Scientist: The target is an MmcQ family protein: MLTKKELIDYIDETYNLSPEYIFKKFPDYCVFRHQKSKKWFGVLMSVPEEKIYDDASDHRIIDILDLKVDPELGGILRGKEGYFPAYHMNKEHWISVDLRKIEKLDELAGLIDGSFKSTQ

The starting nanobody, numbered sequentially along its chain, is: QGQLVESGGGLVQPGGSLRLSCADAGDVDEDDVMAWYRQAPGKERELVARITYYGSTYYADFVKGRFTISRDNAKSTLYLQMNSLKPEDTAMYYCARLHDFMGRLYPSYWGQGTRVTVSA

Predicted starting complex, target first:
Amino acid sequence: MLTKKELIDYIDETYNLSPEYIFKKFPDYCVFRHQKSKKWFGVLMSVPEEKIYDDASDHRIIDILDLKVDPELGGILRGKEGYFPAYHMNKEHWISVDLRKIEKLDELAGLIDGSFKSTQ
Amino acid sequence: QGQLVESGGGLVQPGGSLRLSCADAGDVDEDDVMAWYRQAPGKERELVARITYYGSTYYADFVKGRFTISRDNAKSTLYLQMNSLKPEDTAMYYCARLHDFMGRLYPSYWGQGTRVTVSA
Repeated sequence: MLTKKELIDYIDETYNLSPEYIFKKFPDYCVFRHQKSKKWFGVLMSVPEEKIYDDASDHRIIDILDLKVDPELGGILRGKEGYFPAYHMNKEHWISVDLRKIEKLDELAGLIDGSFKSTQ
Repeated sequence: QGQLVESGGGLVQPGGSLRLSCADAGDVDEDDVMAWYRQAPGKERELVARITYYGSTYYADFVKGRFTISRDNAKSTLYLQMNSLKPEDTAMYYCARLHDFMGRLYPSYWGQGTRVTVSA
């Protein structure tokens, strides 16, 4: 299970970037964006589980990360547990990831890097 | 580097025309929504017009057909053709890059602006 803190620390260490909390109505939501272009390559949200899973019976708050992906890769990823059509971002070019379903950062690291490079 | 550089502002008489340009040094992204904003002295920055990569446009009500936004994706350049200018159009005009999130557009980067002055 990947935590929000572990994700934020990884991005800081790898890209020298801190999360930006730019949403007035959603103070816990943040974006990860390029220093120069200011384009977003990640959106981290804390949301009620029932907003994501139709059969959720627990009112638990979960952390999800939206990343930009090539549409073909997005289609493949949606077949995996913990990956689903982007919450609040364009569903063709973005994917959402449930951090609880990530056992090893290495899998997510490659997707983060792909998003980072494709939004430069 | 992803900087937005505006040009084409100046002094013009009421009823006159100006064409603003915004050079985007970054790569064109199909997810980009580009926009013109303006800020008159003592007022808040307000949307003038926006355009998607695919050419869909929106204009603020005060435009009333007088301005036309366009973009040349091959040249990474955004334009605003301003006709029938009025003294109330006097403002600093800014080019902006926007992200779509939850059906709302968030300015992610601003140019330095170009001044438009409309006076007799």

Colleague: All structures and binding outcomes here are computed predictions, not assay results.

Scientist: Binder D100, in CDR3, only grazes target H88 and M89. Does D100N strengthen binding?

Colleague: No, predicted binding gets weaker, and the nanobody has no reliable placement. The charge may help shape the loop, but such light contacts don't explain the loss.

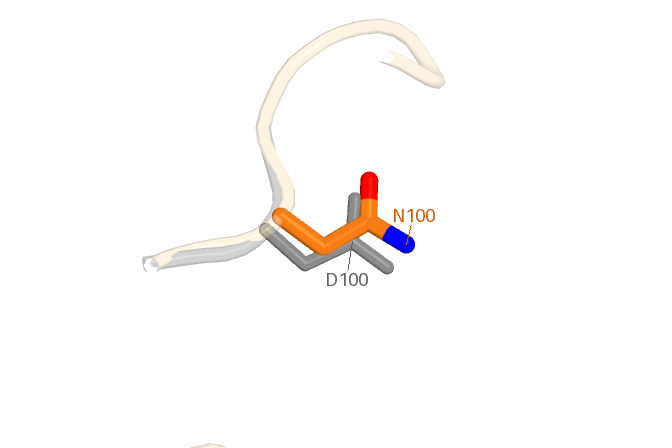
D100N, with the old side chain gray and the new one orange; target residues, blue in close-ups, are too distant to appear here. Here and below, any dashes link polar atoms that lie close in one sampled model; the text follows the consensus of the predictions, so the two can differ.

Scientist: In CDR1, D32 brushes target K39. In CDR3, F101 nestles among target F23, Y29, W40, V43, M45, H88 and M89, while Y106 rests on target F23 and W40. Do D32E, F101L and Y106F make a better or a worse binder?

Colleague: A worse one, with no dependable pose predicted. Leucine may fill that aromatic, methionine-rich pocket less well than phenylalanine, though any of the substitutions could contribute.

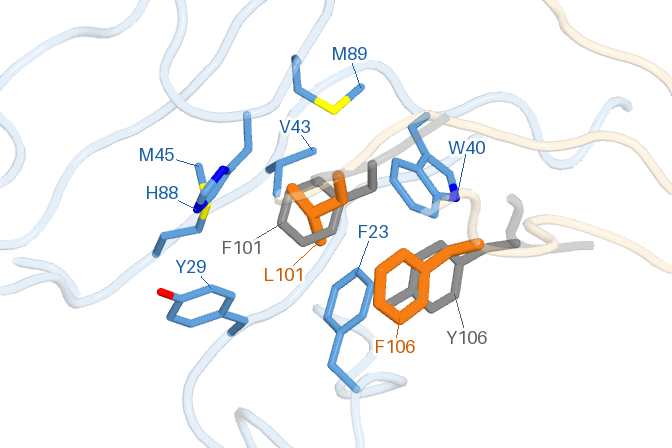
F101L and Y106F, with target residues including F23, Y29 and W40.

Scientist: CDR3's S108 lies against target K38. True or false: S108K weakens binding.

Colleague: True in the prediction, which settles on no clear pose. A longer, positive side chain is plausibly unwelcome beside a target lysine.

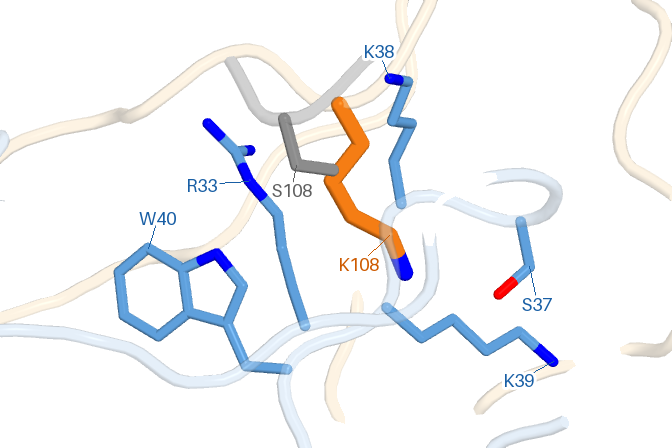
S108K, with target R33, S37, K38, K39 and W40.

Scientist: Binder D29 forms salt bridges with target K39 and K68, and D32 skims K39. CDR3's R97 hydrogen-bonds to the backbone of target S37 and leans on K39 despite their like charges. Do D29E, D32G and R97E strengthen binding?

Colleague: No, modelled binding weakens and the placement is uncertain. Removing a repulsion sounds helpful, but the longer acid, the flexible glycine or the loss of arginine's contacts may outweigh it.

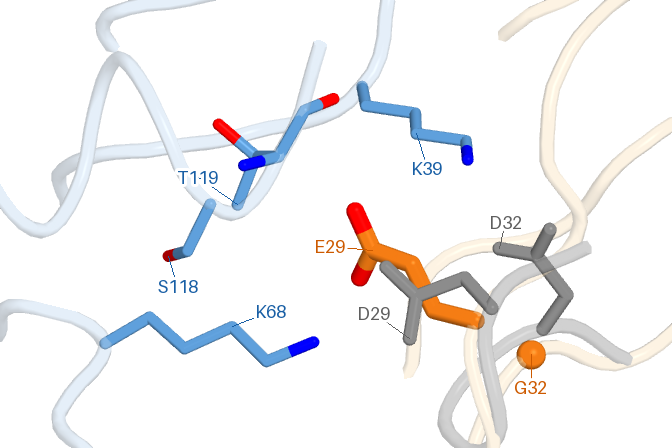
D29E and D32G laid onto the parent's pose, with target K39, K68, S118 and T119.

Scientist: CDR3's M102 contacts target F26 and H88, sharing a backbone hydrogen bond with the latter. Is M102L better or worse?

Colleague: Worse, as predicted, with no trustworthy pose. Branched leucine may fit this version of the loop less readily than flexible methionine.

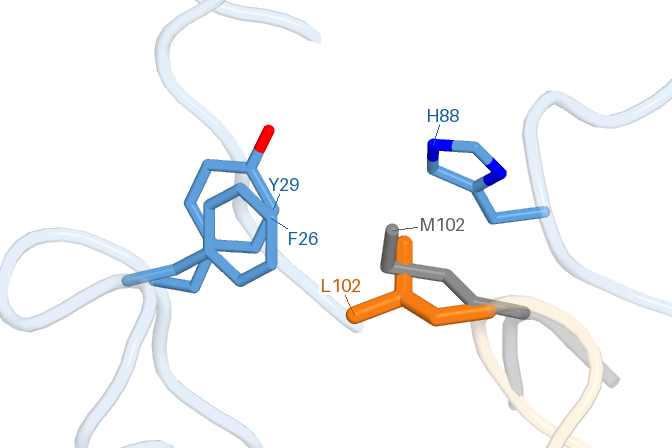
M102L, with target F26, Y29 and H88.

Scientist: Binder F101 occupies the pocket, and R104 sits near the like charge of target K25. True or false: F101V with R104E weakens binding.

Colleague: True, binding is expected to weaken, and no firm pose emerges. Small valine probably leaves much of the pocket empty, which could mask any benefit from the charge reversal.

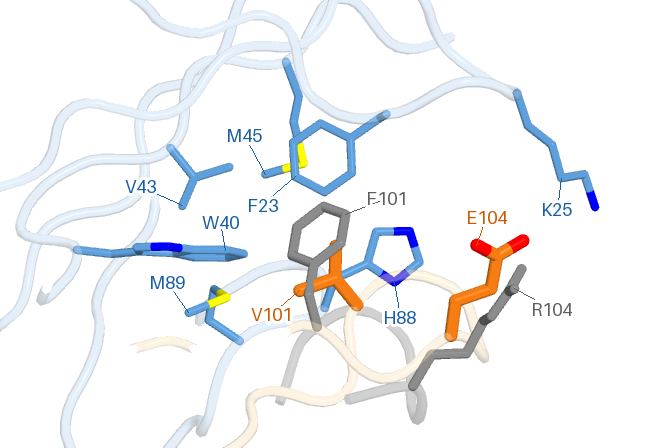
F101V and R104E, with target residues including F23, K25 and W40.

Scientist: CDR1's D27 uses its backbone to hydrogen-bond to target K39. Does D27W, together with F101E in the pocket, strengthen binding?

Colleague: No, computed binding weakens, without a credible pose. Burying a charge among hydrophobic side chains is a likely cost, although the tryptophan's effect can't be separated out.

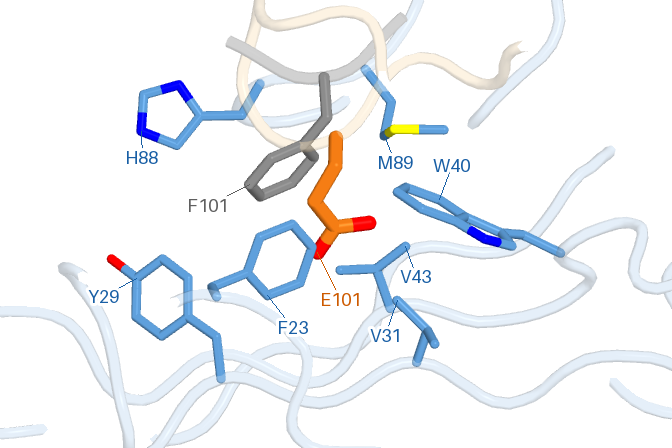
F101E laid onto the parent's pose, with target residues including F23, Y29 and W40.

Scientist: Binder D31 forms a salt bridge with target K68 and touches H93, while D32 just reaches target K39. Do D31L and D32A make the binder better or worse?

Colleague: Worse in the prediction, and its position is unresolved. Removing two acids probably reduces CDR1's attraction to those lysines.

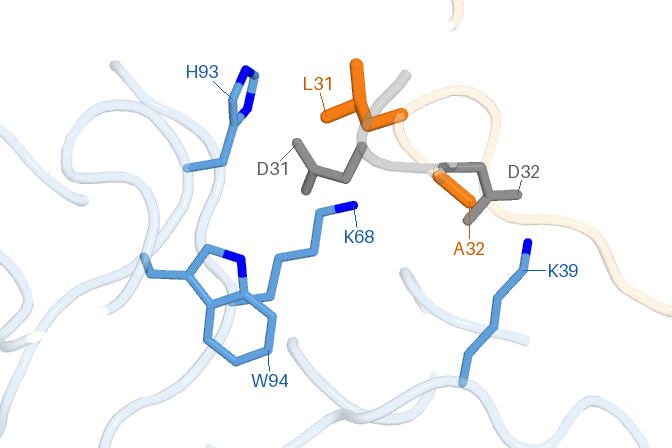
D31L and D32A laid onto the parent's pose, with target K39, K68, H93 and W94.

Scientist: CDR3's H99 rests against target W40 and hydrogen-bonds to its backbone, beside the pocket holding binder F101. True or false: H99I with F101I weakens binding.

Colleague: True as modelled, with no convincing placement. Isoleucine offers neither a side-chain hydrogen bond nor a flat ring, and either loss could matter.

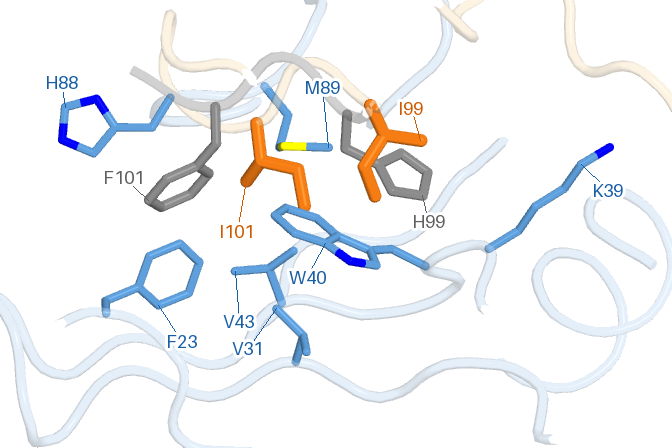
H99I and F101I laid onto the parent's pose, with target residues including F23, W40 and M89.

Scientist: Binder F101 and Y106 both meet target F23 and W40. Do F101L and Y106I strengthen binding?

Colleague: No, predicted binding falls and the pose is unreliable. Hydrophobicity alone seems insufficient here, perhaps because rings fit these aromatic residues better.

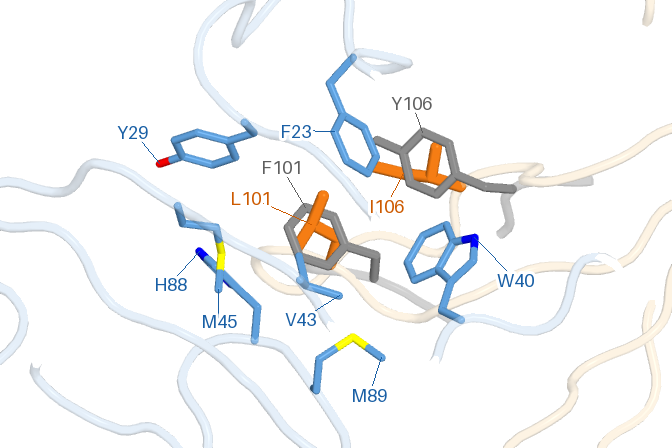
F101L and Y106I, with target residues including F23, W40 and H88.

Scientist: What about D31Y alone, replacing the acid beside target K68 and H93: better or worse?

Colleague: Worse by prediction, with no well-defined pose, so the starting design is still the parent. Tyrosine cannot keep the salt bridge, and its bulk may add to the cost.

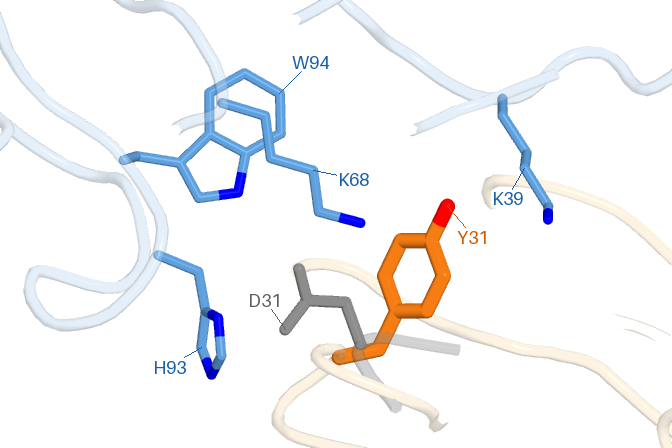
D31Y, with target K39, K68, H93 and W94.

Scientist: Binder H99 engages target W40, and M102 lies against target F26 and H88. True or false: H99Q with M102R weakens binding.

Colleague: False, predicted binding strengthens, and this design becomes the parent. Q99 contacts target W40 and M89, though without the hydrogen bond. R102 keeps methionine's packing and backbone bond, despite approaching positive target K25. Binder F101 loses target V43, and S108 loses its packing against target K38. The loop may sit more comfortably, but the contacts don't clearly explain the gain or single out either substitution.

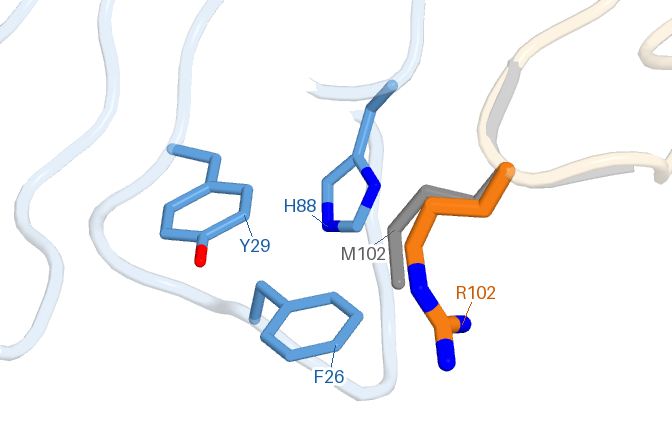
M102R, with target F26, Y29 and H88.

Scientist: In this parent, R104 has no lasting target contact. Does R104D strengthen binding?

Colleague: Yes, modelled binding strengthens, and the substitution is carried forward. D104 makes no persistent contact either, so the likely reason is longer-range electrostatics: an acid suits the neighbourhood of target K25 better than arginine does.

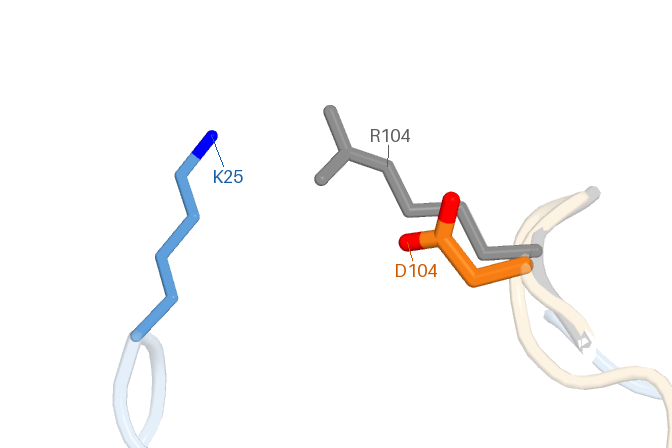
R104D, with target K25.

Scientist: Binder D100 grazes target H88 and M89, R102 rests on target F26 and H88, and D104 has no fixed partner. Do D100E, R102M and D104K give a better or a worse binder?

Colleague: A worse one is predicted, so the parent stays. E100 additionally brushes target N90, M102 keeps the packing and backbone bond, and K104 finds no partner. Binder D27 and S108 gain contacts with target Q120 and R33, respectively, but Y106 leaves target F23 and W40, and Q99 leaves target M89. That lost packing and the restored positive charge at 104 are both plausible causes.

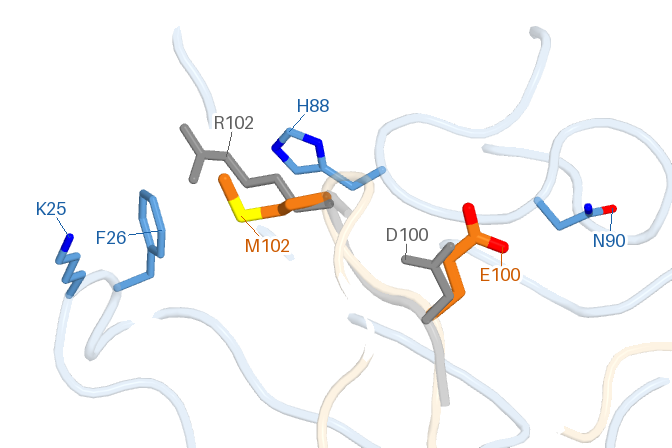
R102M and D100E, with target K25, F26, H88 and N90.

Scientist: The parent's D31 pairs with target K68, touches H93 and hydrogen-bonds to W94. Its Y106 covers target F23 and W40, and its S108 skims target R33, K38 and W40. True or false: D31I, Y106I and S108Q weaken binding.

Colleague: True, in the prediction. I31 touches target N90 and H93 but makes neither polar bond, and I106 keeps only target F23. Q108 reaches target W40, apparently too little compensation.

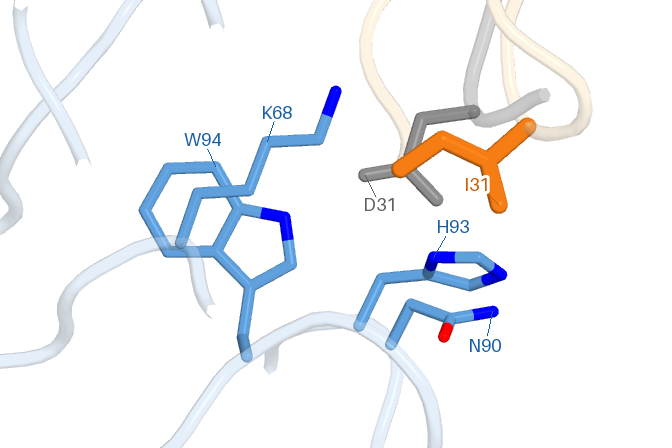
D31I, with target K68, N90, H93 and W94.

Scientist: Binder D31 and Y106 start from those same contacts, and D27 has its backbone bond to target K39. Do D27W, D31Y and Y106F strengthen binding?

Colleague: No, computed binding gets far weaker. W27 has no stable contact, and Y31 packs and hydrogen-bonds with target H93 but loses K68 and W94. Binder E30 also slips off target H93. F106 keeps both aromatic partners and adds target I22, while D29 gains a bridge to target K39 and S108 engages target R33 and W40. The CDR1 losses seem the likelier cause, since D31Y alone also hurts the starting design.

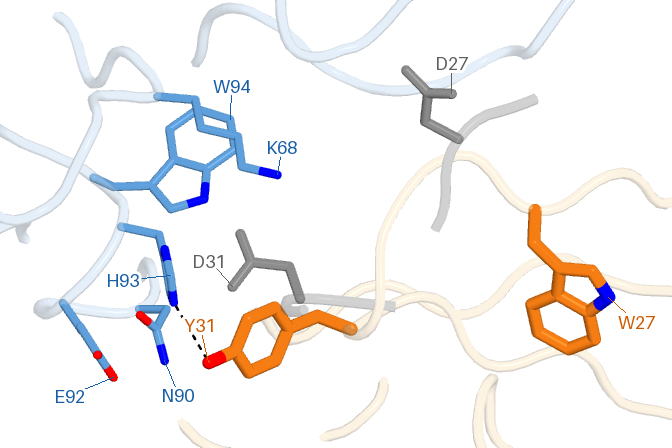
D31Y and D27W, with target K68, N90, E92, H93 and W94.

Scientist: CDR3's L98 and P107 make no sustained target contact, while R102 lies on target F26 and H88, near K25. Do L98A, R102L and P107I make a better or a worse binder?

Colleague: A better one by prediction, and it becomes the parent. L102 keeps the packing and removes the repulsion, though the backbone bond to target H88 goes. Binder D29 and E30 gain salt bridges to target K39 and K68, respectively, and D31 settles against target W94. Meanwhile, R97 releases target S37 and K39, and Q99 releases target M89. Since M102L hurts the starting design, leucine's value probably depends on its neighbours, and the substitutions at 98 and 107 may reshape the loop.

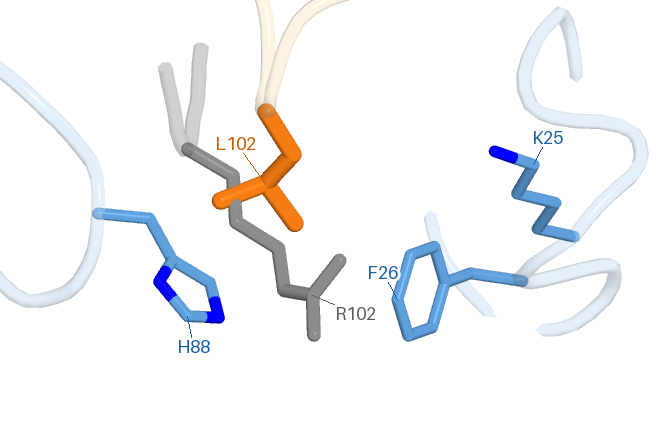
R102L, with target K25, F26 and H88.

Scientist: Binder E30 now pairs with target K68, and both touches and hydrogen-bonds to H93. D104 bridges to target K25, and Y106 covers target I22, F23 and W40. True or false: E30H, D104W and Y106M weaken binding.

Colleague: True, predicted binding becomes far weaker, with no reliable pose. Giving up two salt bridges and an aromatic ring together probably explains it, though their shares are unknown.

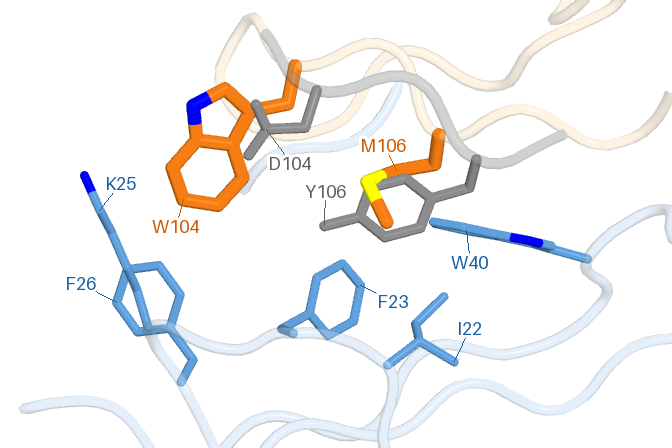
Y106M and D104W, with target I22, F23, K25, F26 and W40.

Scientist: Which design comes out best overall?

Colleague: The one carrying L98A, H99Q, M102L, R104D and P107I. It is predicted to bind far better than the start, with moderate confidence in its interface: QGQLVESGGGLVQPGGSLRLSCADAGDVDEDDVMAWYRQAPGKERELVARITYYGSTYYADFVKGRFTISRDNAKSTLYLQMNSLKPEDTAMYYCARAQDFLGDLYISYWGQGTRVTVSA

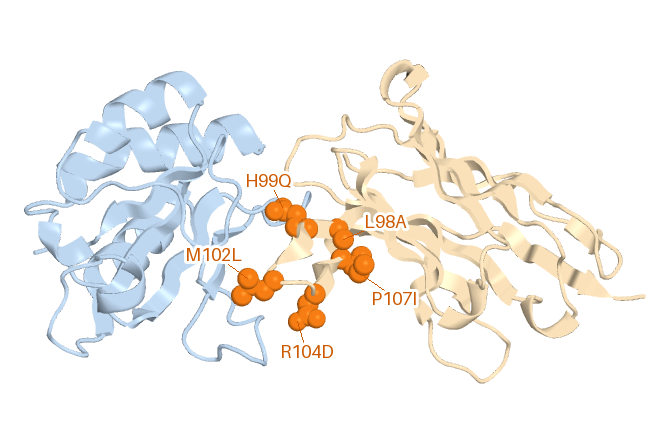
The final complex, with the target pale blue, the binder pale orange and side chains that differ from the start as orange spheres.

Scientist: What does this target want from a binder?

Colleague: The predictions favor an aromatic core flanked by acids. Binder F101 sits among target F23, F26, Y29, W40, H88 and M89, and Y106 covers target I22, F23 and W40. Every design replacing either fares worse, though always with other substitutions present. Nearby, polar Q99 bonds to the backbone of target W40, and CDR2's Y54 bonds to target N90. Binder position 102 needs to reach target F26 and H88, with the best side chain apparently depending on the surrounding loop.

Around that core, the predictions favor acids at binder positions 29 to 32, facing target K39 and K68, and at 104, facing target K25. They argue against shrinking or charging the residue at 101, neutralizing D100, trading CDR1's acids for hydrophobic bulk, or placing positive charge at 104 or 108.